Designing a nanobody against a DUF2249 domain-containing protein

The target is a DUF2249 domain-containing protein from an unclassified Mesorhizobium.

Target sequence: MGGKSPANFNEEQQDEPYDVRRLHAARKQSAIMSMFDGLEPGQTFSVILDFDPGRLMRQCEASFAGDLVWVCLEIGPPEWLIEIGKRETAR

Starting nanobody, numbered sequentially rather than by an antibody scheme: QLQLVESGGGLVQAGGSLRLSCTASGSTYYMGWFRQGPGKEREFVAVIRVSSGTTYYVDSVKGRFTISRDNAKNTLYLQMNSLKSEDTAVYYCAAIPDEDSGGYDYWGKGTRVTVSS

Co-folded model of the target and the binder:
Amino acid sequence: MGGKSPANFNEEQQDEPYDVRRLHAARKQSAIMSMFDGLEPGQTFSVILDFDPGRLMRQCEASFAGDLVWVCLEIGPPEWLIEIGKRETAR
Amino acid sequence: QLQLVESGGGLVQAGGSLRLSCTASGSTYYMGWFRQGPGKEREFVAVIRVSSGTTYYVDSVKGRFTISRDNAKNTLYLQMNSLKSEDTAVYYCAAIPDEDSGGYDYWGKGTRVTVSS
């Protein structure tokens, strides 16, 4: 399939967290879900949020059958920094 | 059980510098610094991802503080430059042990930094 490479945390260009604070409120969650859905197991990305992440976490859990990576690096308010991803499974 | 031991705190004049150290007894996924000033809640200062060296800082310390790690010594550092009185706090080393942990499970006892004017 043609698309550009998915978000790849190992690339040097991907060192900065995905900052959704500048997006329109209606698009923040869907933008993050688009990145999440594109991950393969074992991949993660970091995101800066300006809203409580509980609903987002539940949505990620619902969209992926395996174990989630969800690591809170900065706990808000006013901002949250979270590593989000799909855990690699042994099977 | 992971143990974290901080050192390097002290009394310093405003504008001065100080380097904090934290030695971890085992492997970690993220290591970070938090601080708690007088009458304030504990706040995030900086974090480093152990595998990549990627760092994040709270805005109030950007350009003044540098987090780094010596992997061979399993030691985390916080270089604090251009110190201000509002940096006065007990500084805590914290660790996220692996990607299954949801946050910082391990904390040091803290090291006190006092910035006088």

All structures and binding outcomes here are computed predictions, not measurements.

Compare the binder's Ile96 to Met mutant with the starting design: which is predicted to bind more tightly? Prediction: the starting design, by far. Ile96 rests against target Val71, whereas the mutant cannot be placed reliably on the target. A compact, branched side chain may fit here better than a long, flexible one.

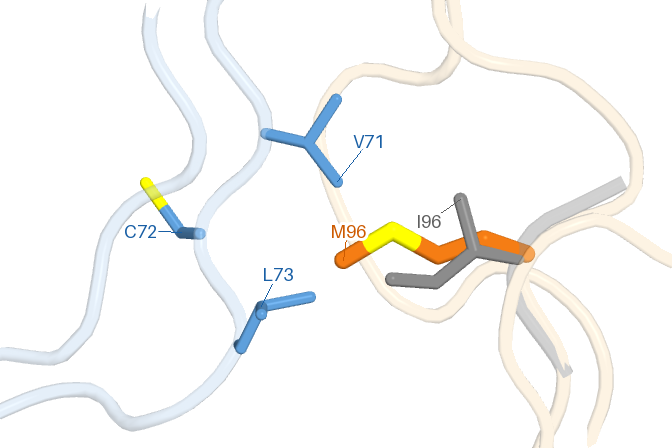
Ile96 to Met overlaid on the earlier pose near target Val71, Cys72 and Leu73, with the old side chain gray, the new one orange and target residues blue. Dashes in these pictures mark polar contacts in a single prediction; only those that persist from model to model count as bonds in the text.

Is the Tyr104 to Lys mutant predicted to be the better binder? Prediction: no, far worse. Tyr104 lies against target Leu73 and hydrogen bonds to its backbone. With lysine no convincing complex emerges, perhaps because a charged chain cannot replace the ring against leucine.

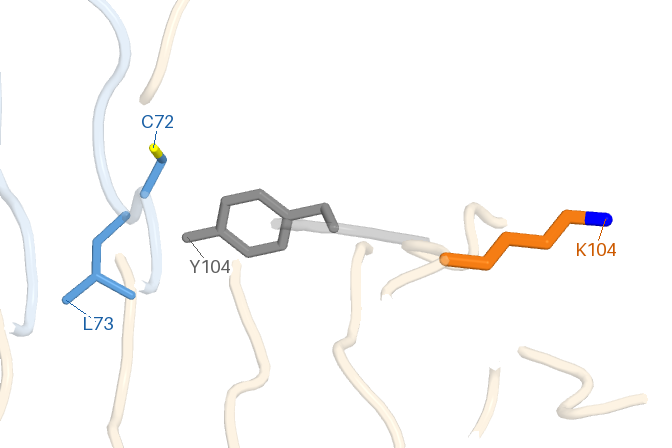
Tyr104 to Lys overlaid on the earlier pose, with target Cys72 and Leu73.

Is the Arg49 to His mutant expected to bind the target worse? Prediction: yes, worse. Arg49 forms a salt bridge with target Glu83. Histidine, shorter and mostly uncharged, makes no lasting contact in its place.

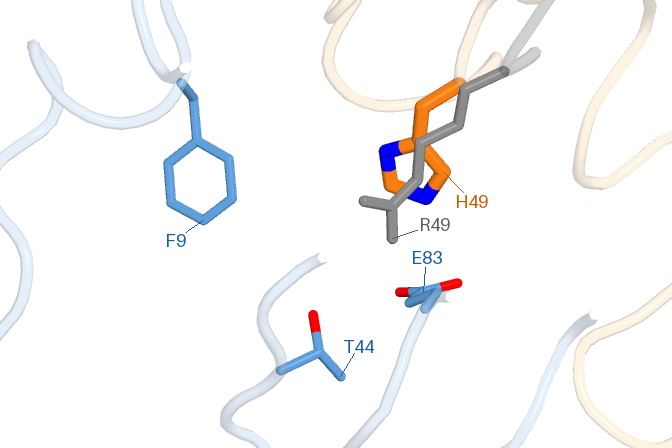
Arg49 to His, with target Phe9, Thr44 and Glu83.

If Pro97 to Glu goes into the binder, is the modelled complex more or less stable? Prediction: about equally stable. Neither residue engages the target consistently, which probably explains the tolerance. The starting design remains the running best.

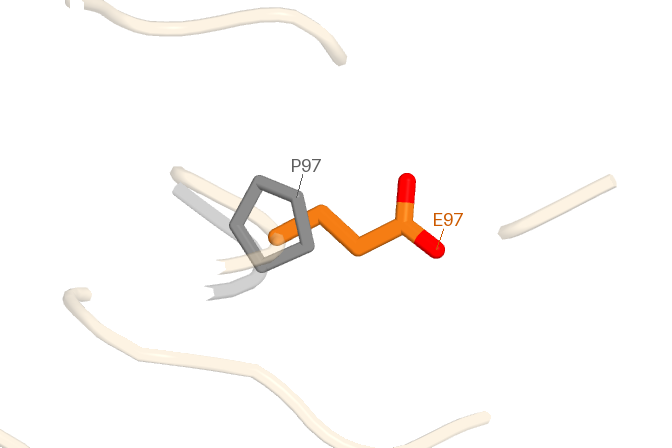
Pro97 to Glu, with no target residue close enough to draw.

Would Gly102 to Arg help or hurt the predicted interaction? Prediction: help. Gly102 makes a backbone-to-backbone hydrogen bond with target Cys72. Arginine keeps it, leans on target Met57 and Trp70, and forms a salt bridge with target Glu61, while binder Phe34 gains contact with target Ile75. The long side chain seems to reach surface that glycine leaves unused. This mutant becomes the running best.

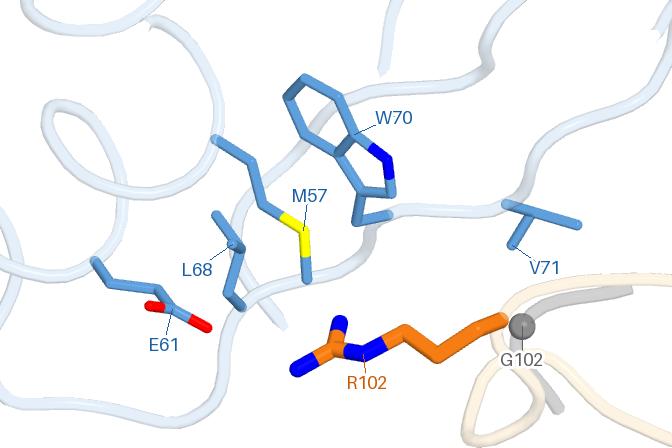
Gly102 to Arg, with target Met57, Glu61 and Trp70.

Between the Arg102 to Thr mutant and the running best, which is expected to bind more tightly? Prediction: the running best. Threonine preserves the backbone bond to target Cys72 but loses target Met57, Trp70 and Glu61, suggesting that a short, neutral side chain cannot supply what arginine adds.

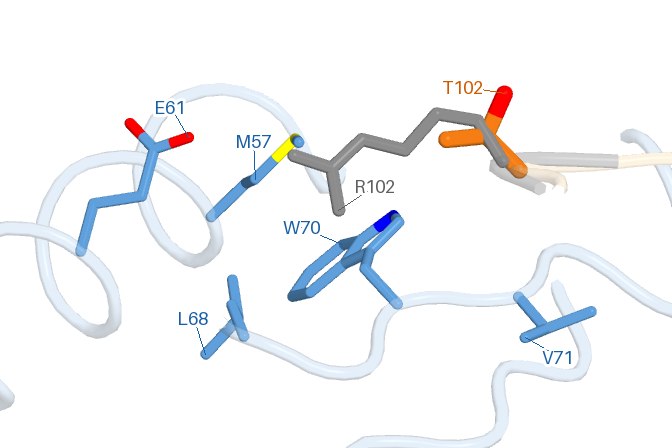
Arg102 to Thr, with target Met57, Glu61 and Trp70.

Is the Arg102 to Pro mutant predicted to bind better? Prediction: no, far worse. A backbone bond to target Cys72 survives, but arginine's side-chain contacts vanish and the binder shifts. Binder Phe34 and Phe44 lose their contacts with target Ile75 and Leu73, respectively. Proline's rigid ring may distort the loop, which would explain why it fares worse than threonine.

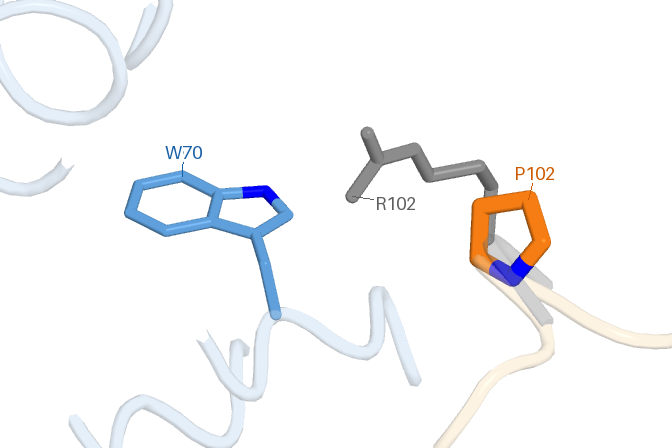
Arg102 to Pro near target Trp70, with the old binder overlaid on the new pose.

Is the Arg49 to Gln mutant expected to bind worse? Prediction: yes, far worse. The salt bridge to target Glu83 disappears, and glutamine finds no regular partner. Together with histidine, this suggests that polarity alone cannot replace arginine's charge and reach.

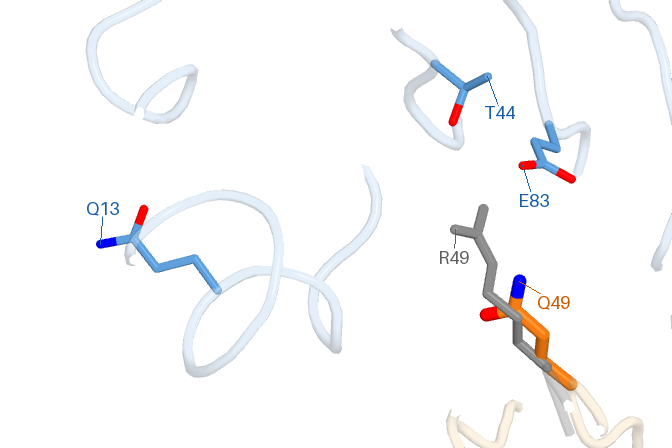
Arg49 to Gln, with target Gln13, Thr44 and Glu83.

With Tyr29 to Gly in the binder, is the computed complex more or less stable? Prediction: much less stable. Tyr29 both presses against target Glu83 and hydrogen bonds to it, and glycine does neither. New contacts from binder Tyr30 to target Val71 and binder Val47 to target Leu73 apparently cannot compensate.

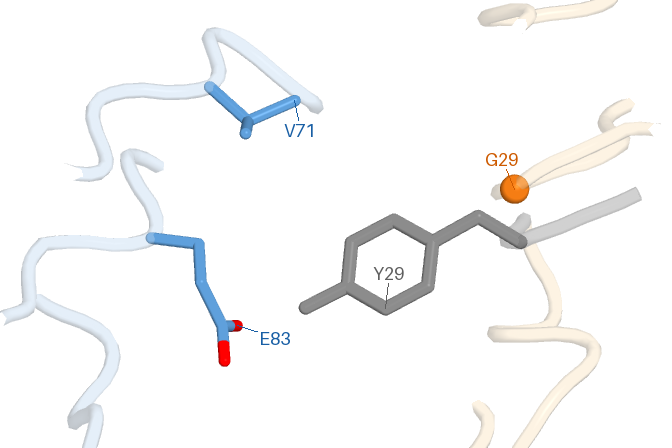
Tyr29 to Gly, with target Val71 and Glu83.

Would Thr54 to Asn help or hurt the modelled interaction? Prediction: help. Threonine only grazes target Asp15, whereas asparagine settles against target Gln14. Binder Tyr56 also gains contact with target Ile48 and a hydrogen bond to target Glu79, so the benefit may be partly indirect. Asn54 joins Arg102 in the running best.

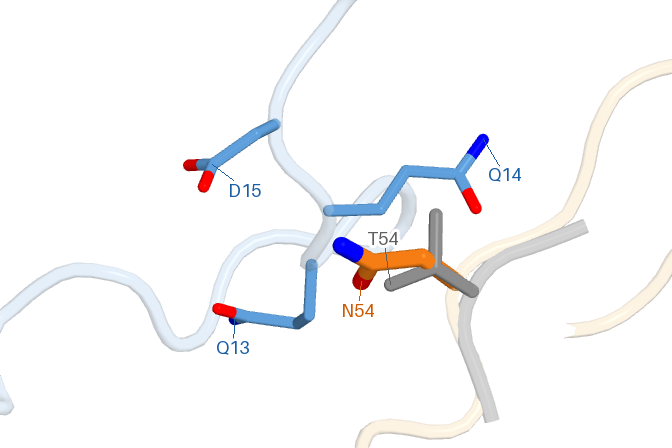
Thr54 to Asn, with target Gln13, Gln14 and Asp15.

Compare the Tyr30 to Ile mutant with the running best: which has the tighter predicted binding? Prediction: the running best, by a wide margin. Tyr30 lies against target Leu73 and Glu83 and hydrogen bonds to the latter. The mutant has no dependable binding geometry, plausibly because isoleucine lacks both the broad ring and the hydroxyl.

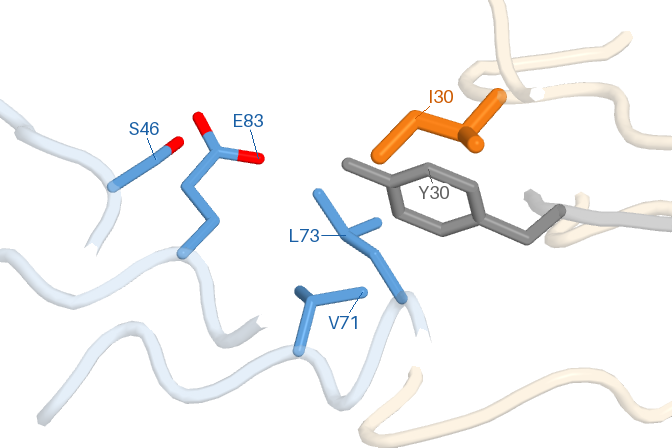
Tyr30 to Ile, with target Ser46, Val71, Leu73 and Glu83.

Is the Gly103 to Phe mutant predicted to be the better binder? Prediction: yes, better. Glycine hardly reaches target Cys72, while phenylalanine covers both it and target Ile75. Burying this hydrophobic patch seems to outweigh the loss of contact between binder Arg102 and target Trp70. Phe103 is carried forward with Asn54 and Arg102.

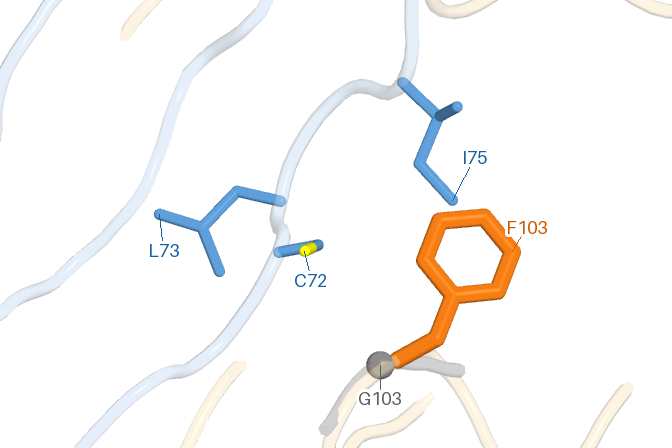
Gly103 to Phe, with target Cys72, Leu73 and Ile75.

Is the Ile96 to Pro mutant expected to bind the target worse? Prediction: yes, far worse. Like methionine, proline replaces the isoleucine resting on target Val71 and leaves the binder's placement uncertain. All three are nonpolar, so shape probably matters here, and proline may also disturb the backbone.

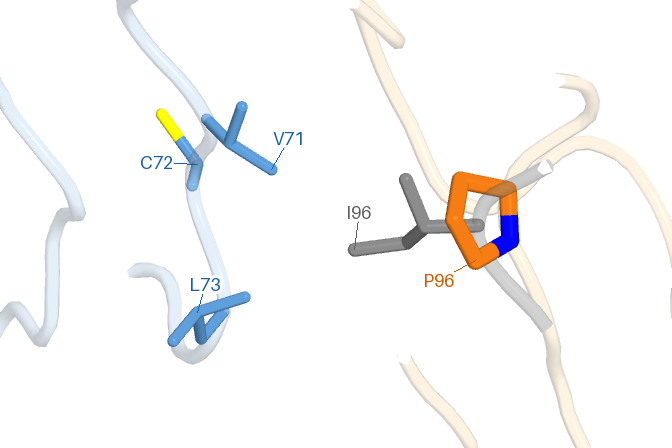
Ile96 to Pro overlaid on the earlier pose, with target Val71, Cys72 and Leu73.

If Tyr29 to Trp goes into the binder, is the modelled complex more or less stable? Prediction: less stable. Tryptophan keeps contact with target Glu83 and adds target Val71, but loses tyrosine's hydrogen bond. Binder Asp59 also comes near target Glu79, a like charge. Retaining a ring may explain why this substitution costs less than glycine does.

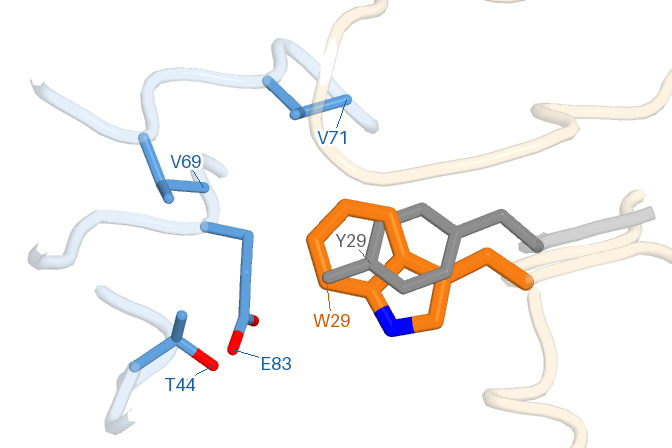
Tyr29 to Trp, with target Thr44, Val69, Val71 and Glu83.

Would Asn54 to Phe help or hurt the predicted interaction? Prediction: neither, really. In the current running best, Asn54 only brushes target Asp15. Phenylalanine sits against target Asp15 and Pro17, and binder Ser52 gains a hydrogen bond to that aspartate. The contacts do not explain why this brings no gain, and Asn54 stays.

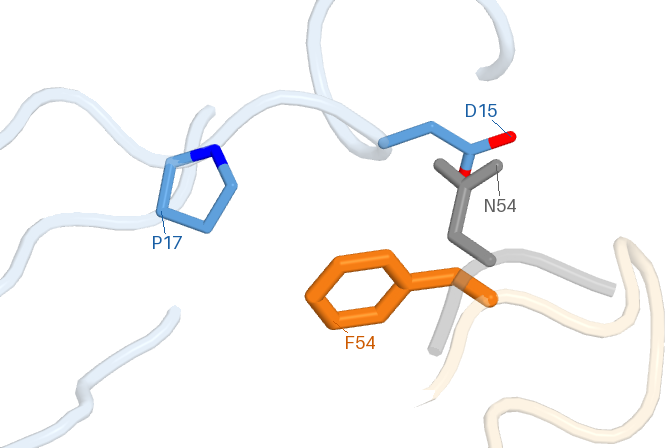
Asn54 to Phe, with target Asp15 and Pro17.

Between the Ser101 to Arg mutant and the running best, which is expected to bind more tightly? Prediction: neither, as they look equivalent. Both side chains merely skim target Trp70 and Val71. Binder Arg102 regains its contact with target Trp70 without evident benefit, and Ser101 is kept.

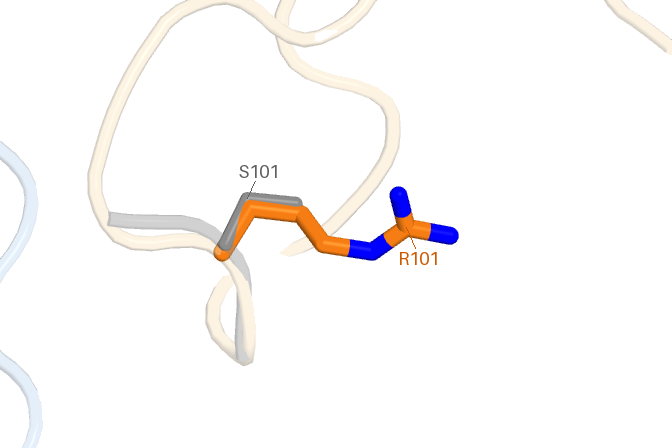
Ser101 to Arg, with no target residue close enough to draw.

Is the Asn54 to Gly mutant predicted to bind better? Prediction: no, about the same. A glancing contact with target Asp15 gives way to a hydrogen bond from glycine's backbone. Since asparagine, phenylalanine and glycine fare alike, the earlier gain may owe more to removing threonine than to adding asparagine. The running best is unchanged.

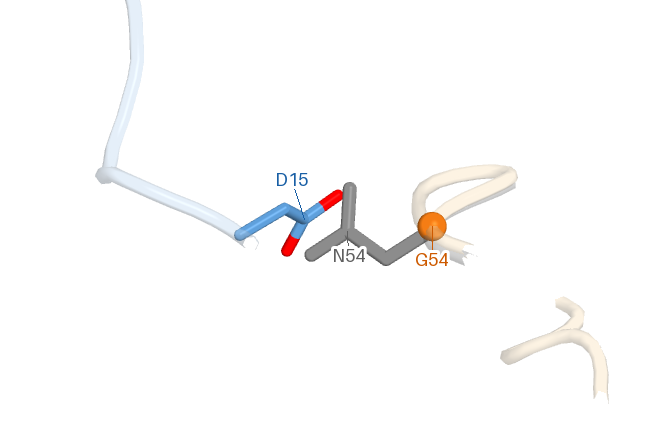
Asn54 to Gly, with target Asp15.

The best design overall carries Thr54 to Asn, Gly102 to Arg and Gly103 to Phe. It is predicted to bind far better than the start, with a confidently modelled interface.

Final sequence: QLQLVESGGGLVQAGGSLRLSCTASGSTYYMGWFRQGPGKEREFVAVIRVSSGNTYYVDSVKGRFTISRDNAKNTLYLQMNSLKSEDTAVYYCAAIPDEDSRFYDYWGKGTRVTVSS

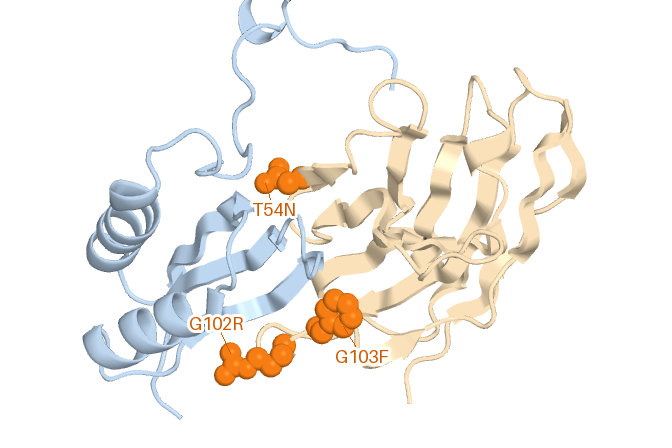
The final complex, with the target pale blue, the binder pale orange and side chains that differ from the start as orange spheres.

The predictions favor a binder that covers the target strand around Val71, Cys72 and Leu73 with well-fitted nonpolar groups while hydrogen bonding to its backbone. On the binder, that means isoleucine at 96, phenylalanine at 103 and tyrosine at 104. Arginine is the best residue tried at 102, although only its backbone bond persists in the final model, leaving its side chain's role uncertain.

They also favor surrounding target Glu83 with hydrogen bonds from binder Tyr29 and Tyr30 and the positive charge of binder Arg49. In the final model, binder Glu99 and Asp100 pair with target Arg87, and binder Phe44 and Tyr56 add aromatic contacts, though no mutant tests these four.

Binder positions 97 and 101 tolerate the substitutions tried, and 54 accepts quite different replacements for threonine. The changes to avoid, by these predictions, are proline at 96 or 102, methionine at 96, replacing the tyrosines at 29, 30 or 104, and removing the charge at 49.